# Reshaping a minibinder for the RPGRIP1 C2 domain

The starting design is a 65-residue minibinder set against the C2 domain of human X-linked retinitis pigmentosa GTPase regulator-interacting protein 1 (RPGRIP1).

Starting design: MVDISGMSPEERKRAIVEALFALDDSKDPDASIIIYDEDLGKATEFGKKFFYKKENVSVTLKLRR

Target: GGRKAQEEEFRSESWEPQNELWIEITKCCGLRSRWLGTQPSPYAVYRFFTFSDHDTAIIPASNNPYFRDQARFPVLVTSDLDHYLRREALSIHVFDDEDLEPGSYLGRARVPLLPLAKNESIKGDF

In silico complex, binder last:
């Protein structure tokens, strides 16, 4: 190729984040509203590394929300990221959008990130 | 203590989110945070053991090199 092909190849290998963290929050199970006879309207929030908070969509009236929330976080594989992955877990907090009081908090999952530092994917229930 | 008095619904949600992340990040196993709402005349206290009630969350994470 010409210059354009060289730029695209260069971008694919050097400039576009070939280094990215892909995070999917697929679903939760067993959520319960604190009010008998009602279902929560859940959403989840997590923070990864140095990025802003990420919220899923709100799933109306479900004890078992199926978020299918996907997000990509461009990163450089640096010593800071490696240290973060080896020391930290991703905390995923789940809230009920229909309840504005603090007691609406539904729970937390923590996903240890160490496998990512070892070039392993994480898939599972937490 | 976090005071959510007079906040809009959106501000309340975000303040509560911030409080829970701050609590989760604390190294003190006995840490707690108090969220106060003057309009309801009540305070809610969260301790770290509140986080032991886990929700089964299915996730996939991949670091693409």
């Amino acid at each position: 190729g010409g210059r354009k092909a060289q730029e695209e190849e260069f971008r694919s290998e050097s400039w576009e984040p070939q280094n990215e963290l892909w995070i999917e929050i697929t679903k939760c199970c067993g959520l319960r509203s604190r009010w008998l006879g009602t279902q929560p309207s859940p959403y989840a929030v997590y923070r990864f590394f140095t990025f802003s908070d990420h919220d899923t969509a709100i799933i109306p009236a479900s004890n078992n929300p199926y978020f299918r929330d996907q997000a990509r976080f461009p990163v450089l594989v640096t010593s800071d990221l490696d240290h973060y992955l080896r020391r930290e877990a991703l905390s995923i907090h789940v809230f009920d959008d229909e309840d504005l009081e603090p007691g609406s908090y539904l729970g937390r999952a923590r996903v240890p990130l160490l496998p990512l530092a070892k070039n392993e994917s994480i898939k599972g229930d937490f | 203590m976090v005071d959510i008095s007079g906040m809009s619904p959106e501000e309340r949600k975000r303040a509560i989110v911030e409080a829970l992340f701050a609590l989760d990040d604390s190294k003190d196993p006995d840490a707690s945070i108090i969220i106060y709402d003057e309009d309801l005349g009540k305070a809610t206290e969260f301790g770290k053991k509140f986080f032991y009630k886990k929700e089964n969350v299915s996730v996939t994470l991949k670091l693409r090199r």

The binder's first helix lies across target Val45, His93 and Phe95, and its second meets target Tyr105. A loop then leads into its third strand, residues 56 to 64, which pairs with target strands on both sides. All structures and effects here come from computer prediction, and none is measured.

## F51L and E55A

Q: Binder Phe51, in the second helix, touches target His93, Tyr105 and Arg108; binder Glu55, in the loop, touches target Leu31, Leu106 and Gly107. True or false: F51L with E55A weakens predicted binding.

A: False. Predicted binding strengthens, and both replacements are kept. Leu51 and Ala55 each hydrogen-bond through their backbone to target Arg108, and binder Asn56 gains a backbone bond to target Phe126. Smaller side chains may let the loop settle closer.

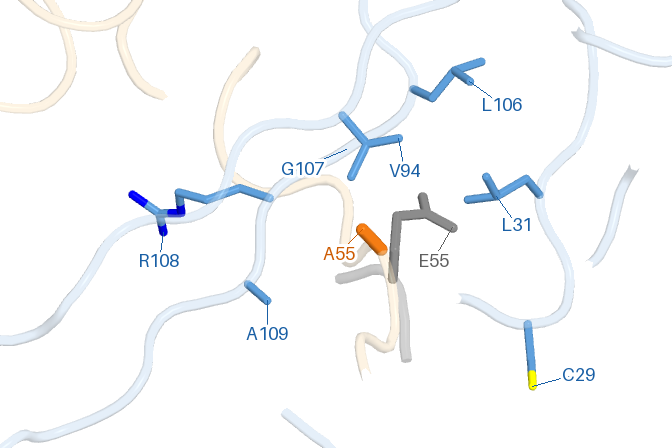
E55A beside target Val94, Gly107 and Arg108, with the old side chain gray, the new one orange and target residues blue. Only one of the repeated predictions is pictured each time, with dashes for its possible hydrogen bonds; the description keeps to bonds found in a majority of the models.

## R12K and L20A

Q: In the binder's first helix, Arg12 grazes target Leu100, and Leu20 rests on target Phe95 and Tyr105. Your verdict on R12K with L20A: tighter, looser or the same predicted binding?

A: Far tighter in the model, and both carry forward. Lys12 remains peripheral, while Ala20 keeps leucine's partners and adds target His93. Binder Ile16 now reaches target Phe95 and Glu101. Alanine plausibly seats the helix better, though neither replacement is tested alone.

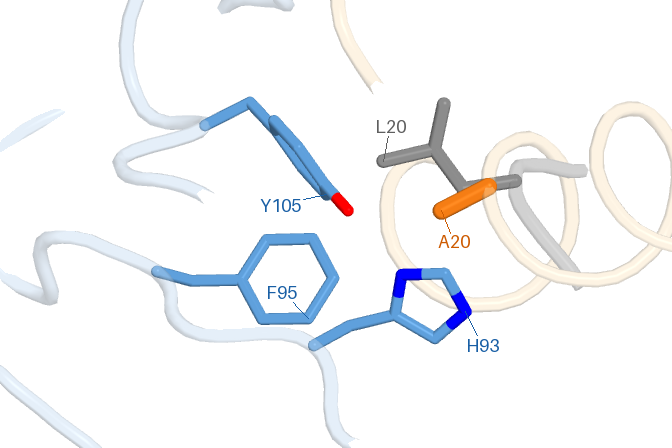
L20A with target His93, Phe95 and Tyr105.

## L61W and R64N

Q: In the binder's third strand, Leu61 meets target Ile23, Leu116 and Ile122, and Arg64 forms a salt bridge with target Glu20. Would the L61W, R64N mutant be expected to lose grip?

A: Yes, its predicted grip loosens, so it is dropped. Trp61 additionally reaches target Leu90, Val111 and Leu113, but neighboring binder residues lose contacts, and Asn64 lacks the salt bridge. The bulky ring may disturb the strand's fit.

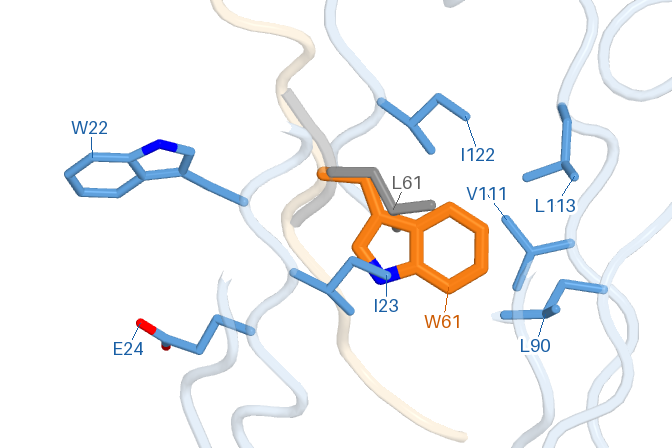
L61W among target Ile23, Leu90, Val111 and Leu113.

## P9K and N56P

Q: Binder Pro9, in the first helix, touches target Leu100; binder Asn56 makes backbone hydrogen bonds with target Cys29 and Phe126. Is P9K with N56P a predicted gain or loss?

A: A loss of computed binding, so neither stays. Lys9 still touches target Leu100, but Pro56 loses the bond to target Phe126. Proline has no backbone NH to donate, which probably impairs strand pairing here.

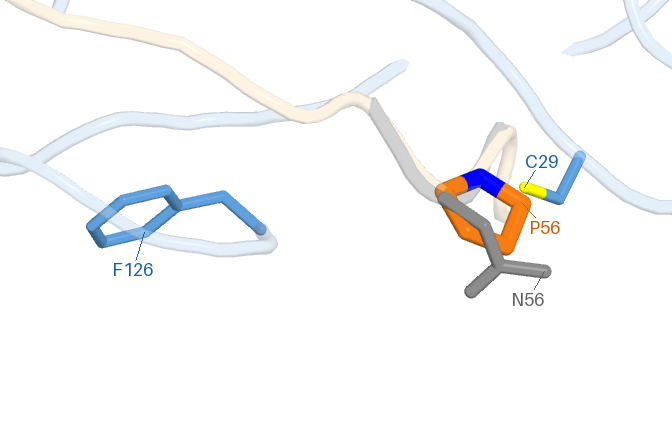
N56P with target Cys29 and Phe126.

## I16L and V57P

Q: Ile16, in the binder's first helix, contacts target Phe95, Glu101 and Pro102; Val57, in its third strand, contacts target Cys28 and Ala109. Would I16L with V57P strengthen the modelled grip?

A: No, predicted binding stays roughly level, and the best design so far stands. Leu16 trades target Phe95 for Leu100. Pro57 loses target Cys28 but keeps its backbone bond to target Phe126, perhaps explaining why proline is tolerated here.

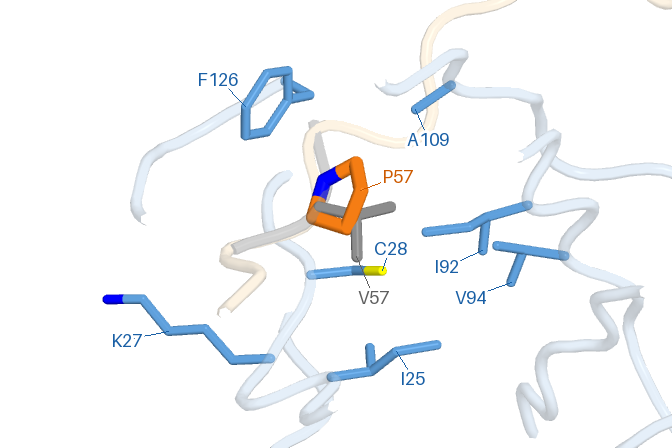
V57P near target Cys28, Ala109 and Phe126.

## K62Y and R64T

Q: Along the binder's third strand, Lys62 lies against target Trp22, and Arg64 pairs with target Glu20. What would you expect from K62Y with R64T?

A: Expect roughly unchanged binding; neither is kept. Tyr62 adds target Ser121, while Thr64 exchanges the salt bridge for a hydrogen bond to target Glu20's backbone. Strand pairing survives and may matter more than these side chains.

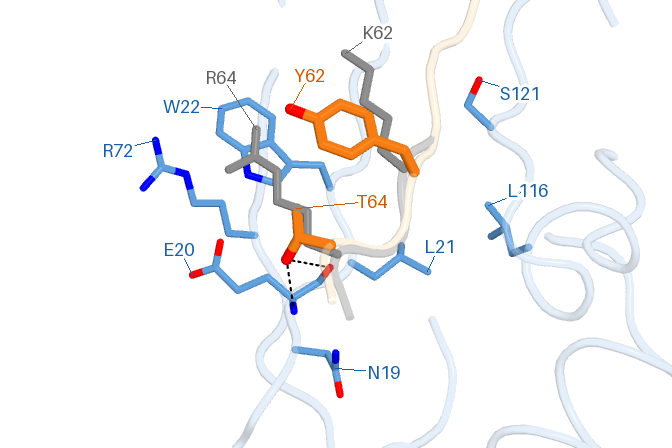
K62Y and R64T with target Glu20, Trp22 and Ser121.

## I16M and K54Q

Q: Binder Ile16 sits on target Phe95, Glu101 and Pro102, and the binder's loop residue Lys54 brushes target Gly107 and Arg108. True or false: I16M with K54Q weakens predicted binding.

A: False; the prediction hardly shifts, and the mutant is set aside. Met16 retains only target Pro102, while Gln54 finds target Phe126. These changes may offset each other, or both may be minor.

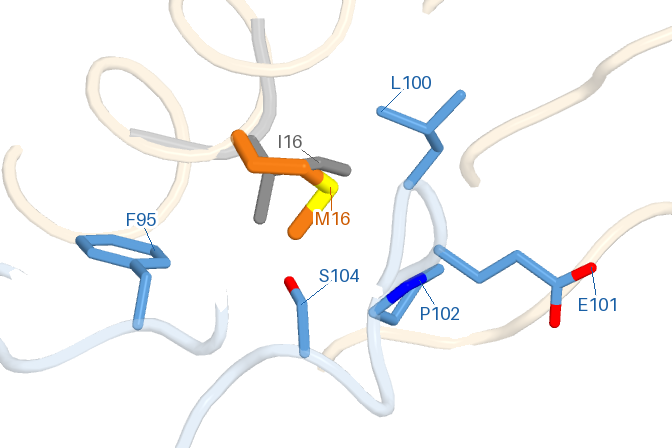
I16M near target Phe95, Glu101 and Pro102.

## Y52E and V57A

Q: Binder Tyr52, in the second helix, skims target Arg108, and binder Val57 touches target Cys28 and Ala109. With Y52E and V57A, is predicted binding tighter, looser or the same?

A: Slightly tighter in the model, making this the best design so far. Glu52 has no stable target partner. Ala57 gives up side-chain packing but keeps its backbone bond, and binder Asn56 engages target Cys29 more fully. Less bulk may ease the strand's approach.

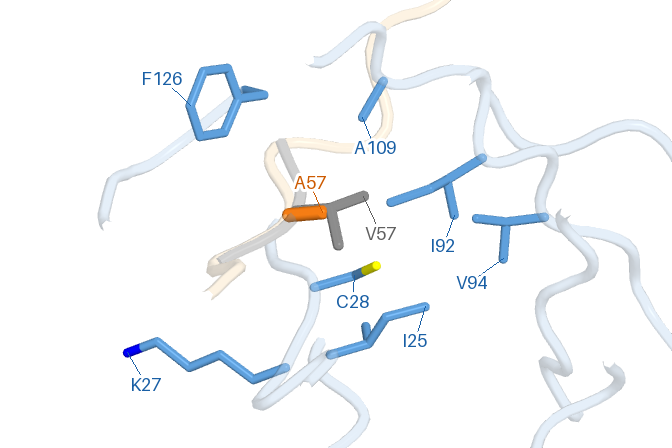
V57A near target Cys28, Ala109 and Phe126.

## E18W and F21Y

Q: In the binder's first helix, Glu18 forms a salt bridge with target Arg47, and Phe21 covers target Val45, Tyr46, Arg47 and His93. Would the E18W, F21Y mutant be expected to lose grip?

A: Yes, its computed grip loosens, and it is discarded. Tyr21 preserves the ring's contacts and adds hydrogen bonds to the target backbone, but Trp18 finds no lasting partner. The missing salt bridge may be responsible, though accommodating the hydroxyl could also cost something.

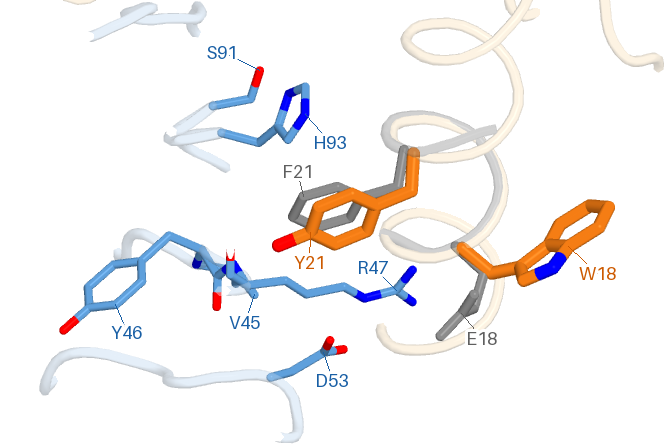
F21Y and E18W with target Val45, Tyr46, Arg47 and His93.

## L40S and T60R

Q: Binder Leu40, in a loop, touches target Glu101; binder Thr60 pairs with target Glu24 through the backbone. Would L40S with T60R be a predicted gain or loss?

A: Neither, by the prediction, so nothing carries forward. Arg60 gains a salt bridge to target Glu24 and touches target Trp22 and Lys123, while Ser40 nearly loses target Glu101. The two effects may cancel.

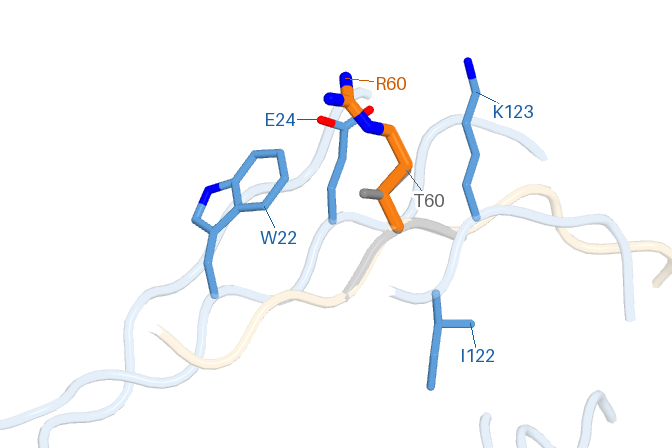
T60R with target Trp22, Glu24 and Lys123.

## A55Y and N56R

Q: Binder Ala55 nestles against target Gly107 and Arg108, and binder Asn56 bonds to target Cys29 and Phe126. Would A55Y with N56R strengthen the modelled grip?

A: No, the predicted grip weakens, and both are dropped. Tyr55 reaches target Leu31, Val94 and their neighbors but loses its backbone bond to target Cys29; Arg56 loses the one to target Phe126. Extra packing apparently cannot compensate for poorer pairing.

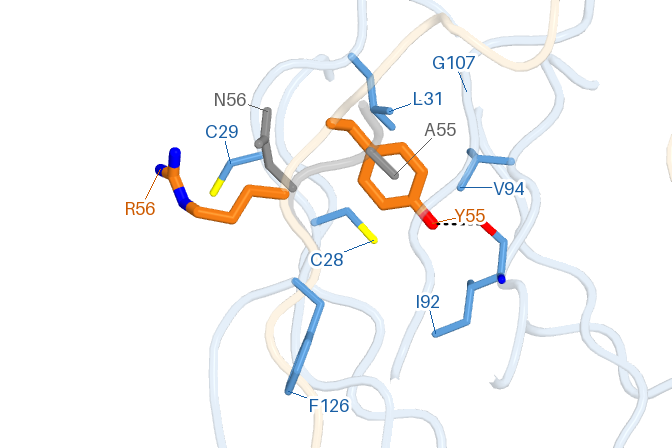
A55Y and N56R among target Cys29, Leu31, Val94 and Phe126.

## T60I and L61I

Q: Binder Thr60 pairs with target Glu24, and binder Leu61 fills the space by target Ile23, Leu116 and Ile122. What would you expect from T60I with L61I?

A: Expect similar binding; the best design so far remains. Ile60 adds packing against target Trp22, Glu24 and Lys123. Ile61 keeps leucine's partners and adds target Leu21, suggesting that this hydrophobic pocket accepts either medium-sized side chain.

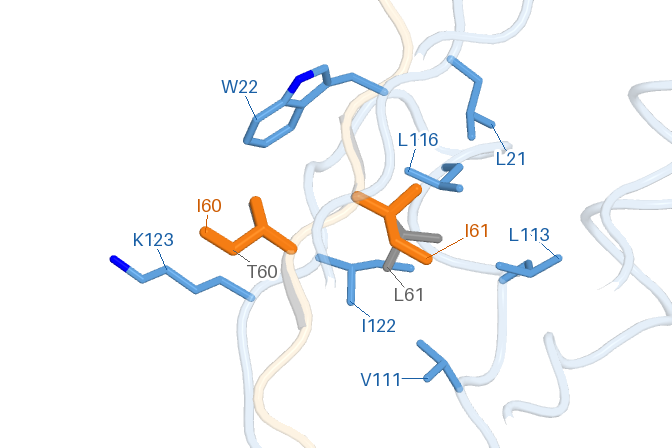
L61I and T60I with target Leu21, Trp22, Leu116 and Ile122.

## F21Q and T60K

Q: Binder Phe21 rests on target Val45, Tyr46, Arg47 and His93, while binder Thr60 holds target Glu24's backbone. True or false: F21Q with T60K weakens predicted binding.

A: False; computed binding barely moves, and neither is adopted. Gln21 hydrogen-bonds to target Arg47 and Asp53, and Lys60 forms a salt bridge with target Glu24, though close to the target's like-charged Lys123. Polar contacts may make up for the lost ring.

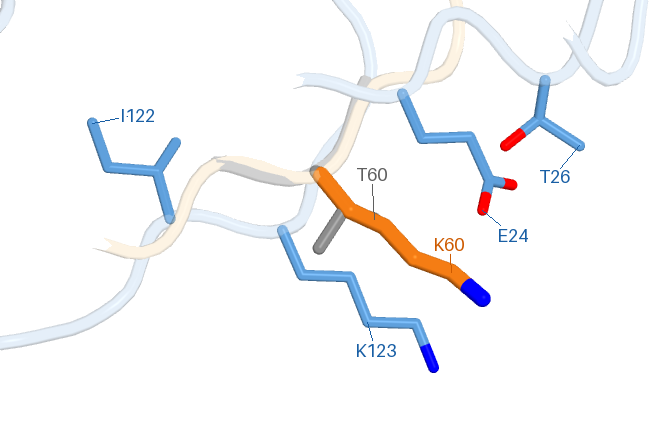
T60K beside target Glu24 and Lys123.

## I16F and A55V

Q: Binder Ile16 touches target Phe95, Glu101 and Pro102, and binder Ala55 makes backbone bonds to target Cys29 and Arg108. Your verdict on I16F with A55V: tighter, looser or the same predicted binding?

A: Looser in the model, so both are rejected. Phe16 adds target Leu100. Val55 gains hydrophobic contacts but, like tyrosine there, loses the bond to target Cys29. That repetition suggests crowding at binder position 55, although Phe16 may contribute.

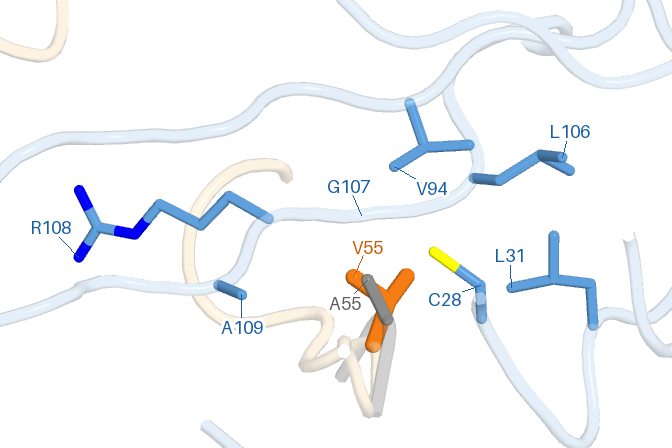
A55V among target Leu31, Val94, Gly107 and Arg108.

## R14K and I35F

Q: Arg14, in the binder's first helix, forms salt bridges with target Asp53 and Asp55; Ile35, in its first strand, touches target Pro102. Would the R14K, I35F mutant be expected to lose grip?

A: No, its predicted grip is about the same, and it is not kept. Phe35 still meets target Pro102, while Lys14 loses both bridges. They may contribute little, or new packing elsewhere may compensate.

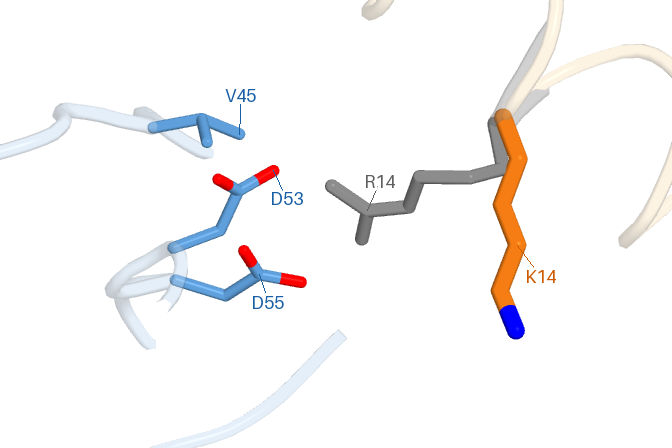
R14K near target Val45, Asp53 and Asp55.

## What this target wants from a binder

The best design overall carries R12K, L20A, F51L, Y52E, E55A and V57A, and is predicted to bind far better than the start.

Final design: MVDISGMSPEEKKRAIVEAAFALDDSKDPDASIIIYDEDLGKATEFGKKFLEKKANASVTLKLRR

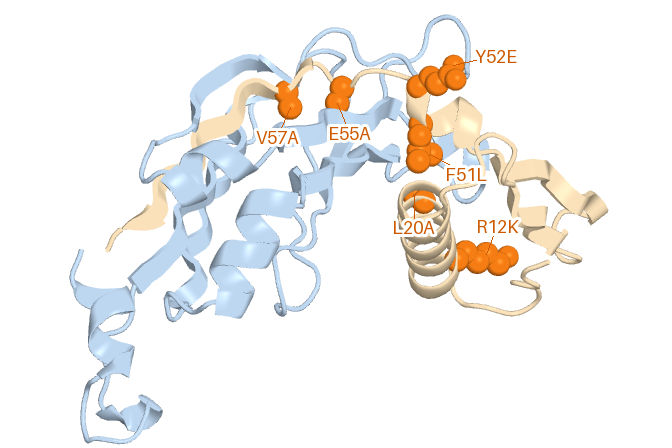
The final complex, with the target pale blue, the binder pale orange and side chains that differ from the start as orange spheres.

The predictions favor close helix packing and intact backbone pairing, although paired replacements leave individual contributions uncertain. On the binder's helices, they favor a small Ala20 against target Phe95 and Tyr105, and Leu51 beside target Arg108. Acidic binder Glu18 seems worth keeping opposite target Arg47.

Along the binder's loop and third strand, they favor alanine at 55, asparagine at 56, perhaps alanine at 57, and leucine or isoleucine at 61. Binder positions 60, 62 and 64 appear more permissive. The changes to avoid, by these predictions, are tryptophan at 18 or 61, extra bulk at 55, and replacements at 56 that give up the backbone bond to target Phe126.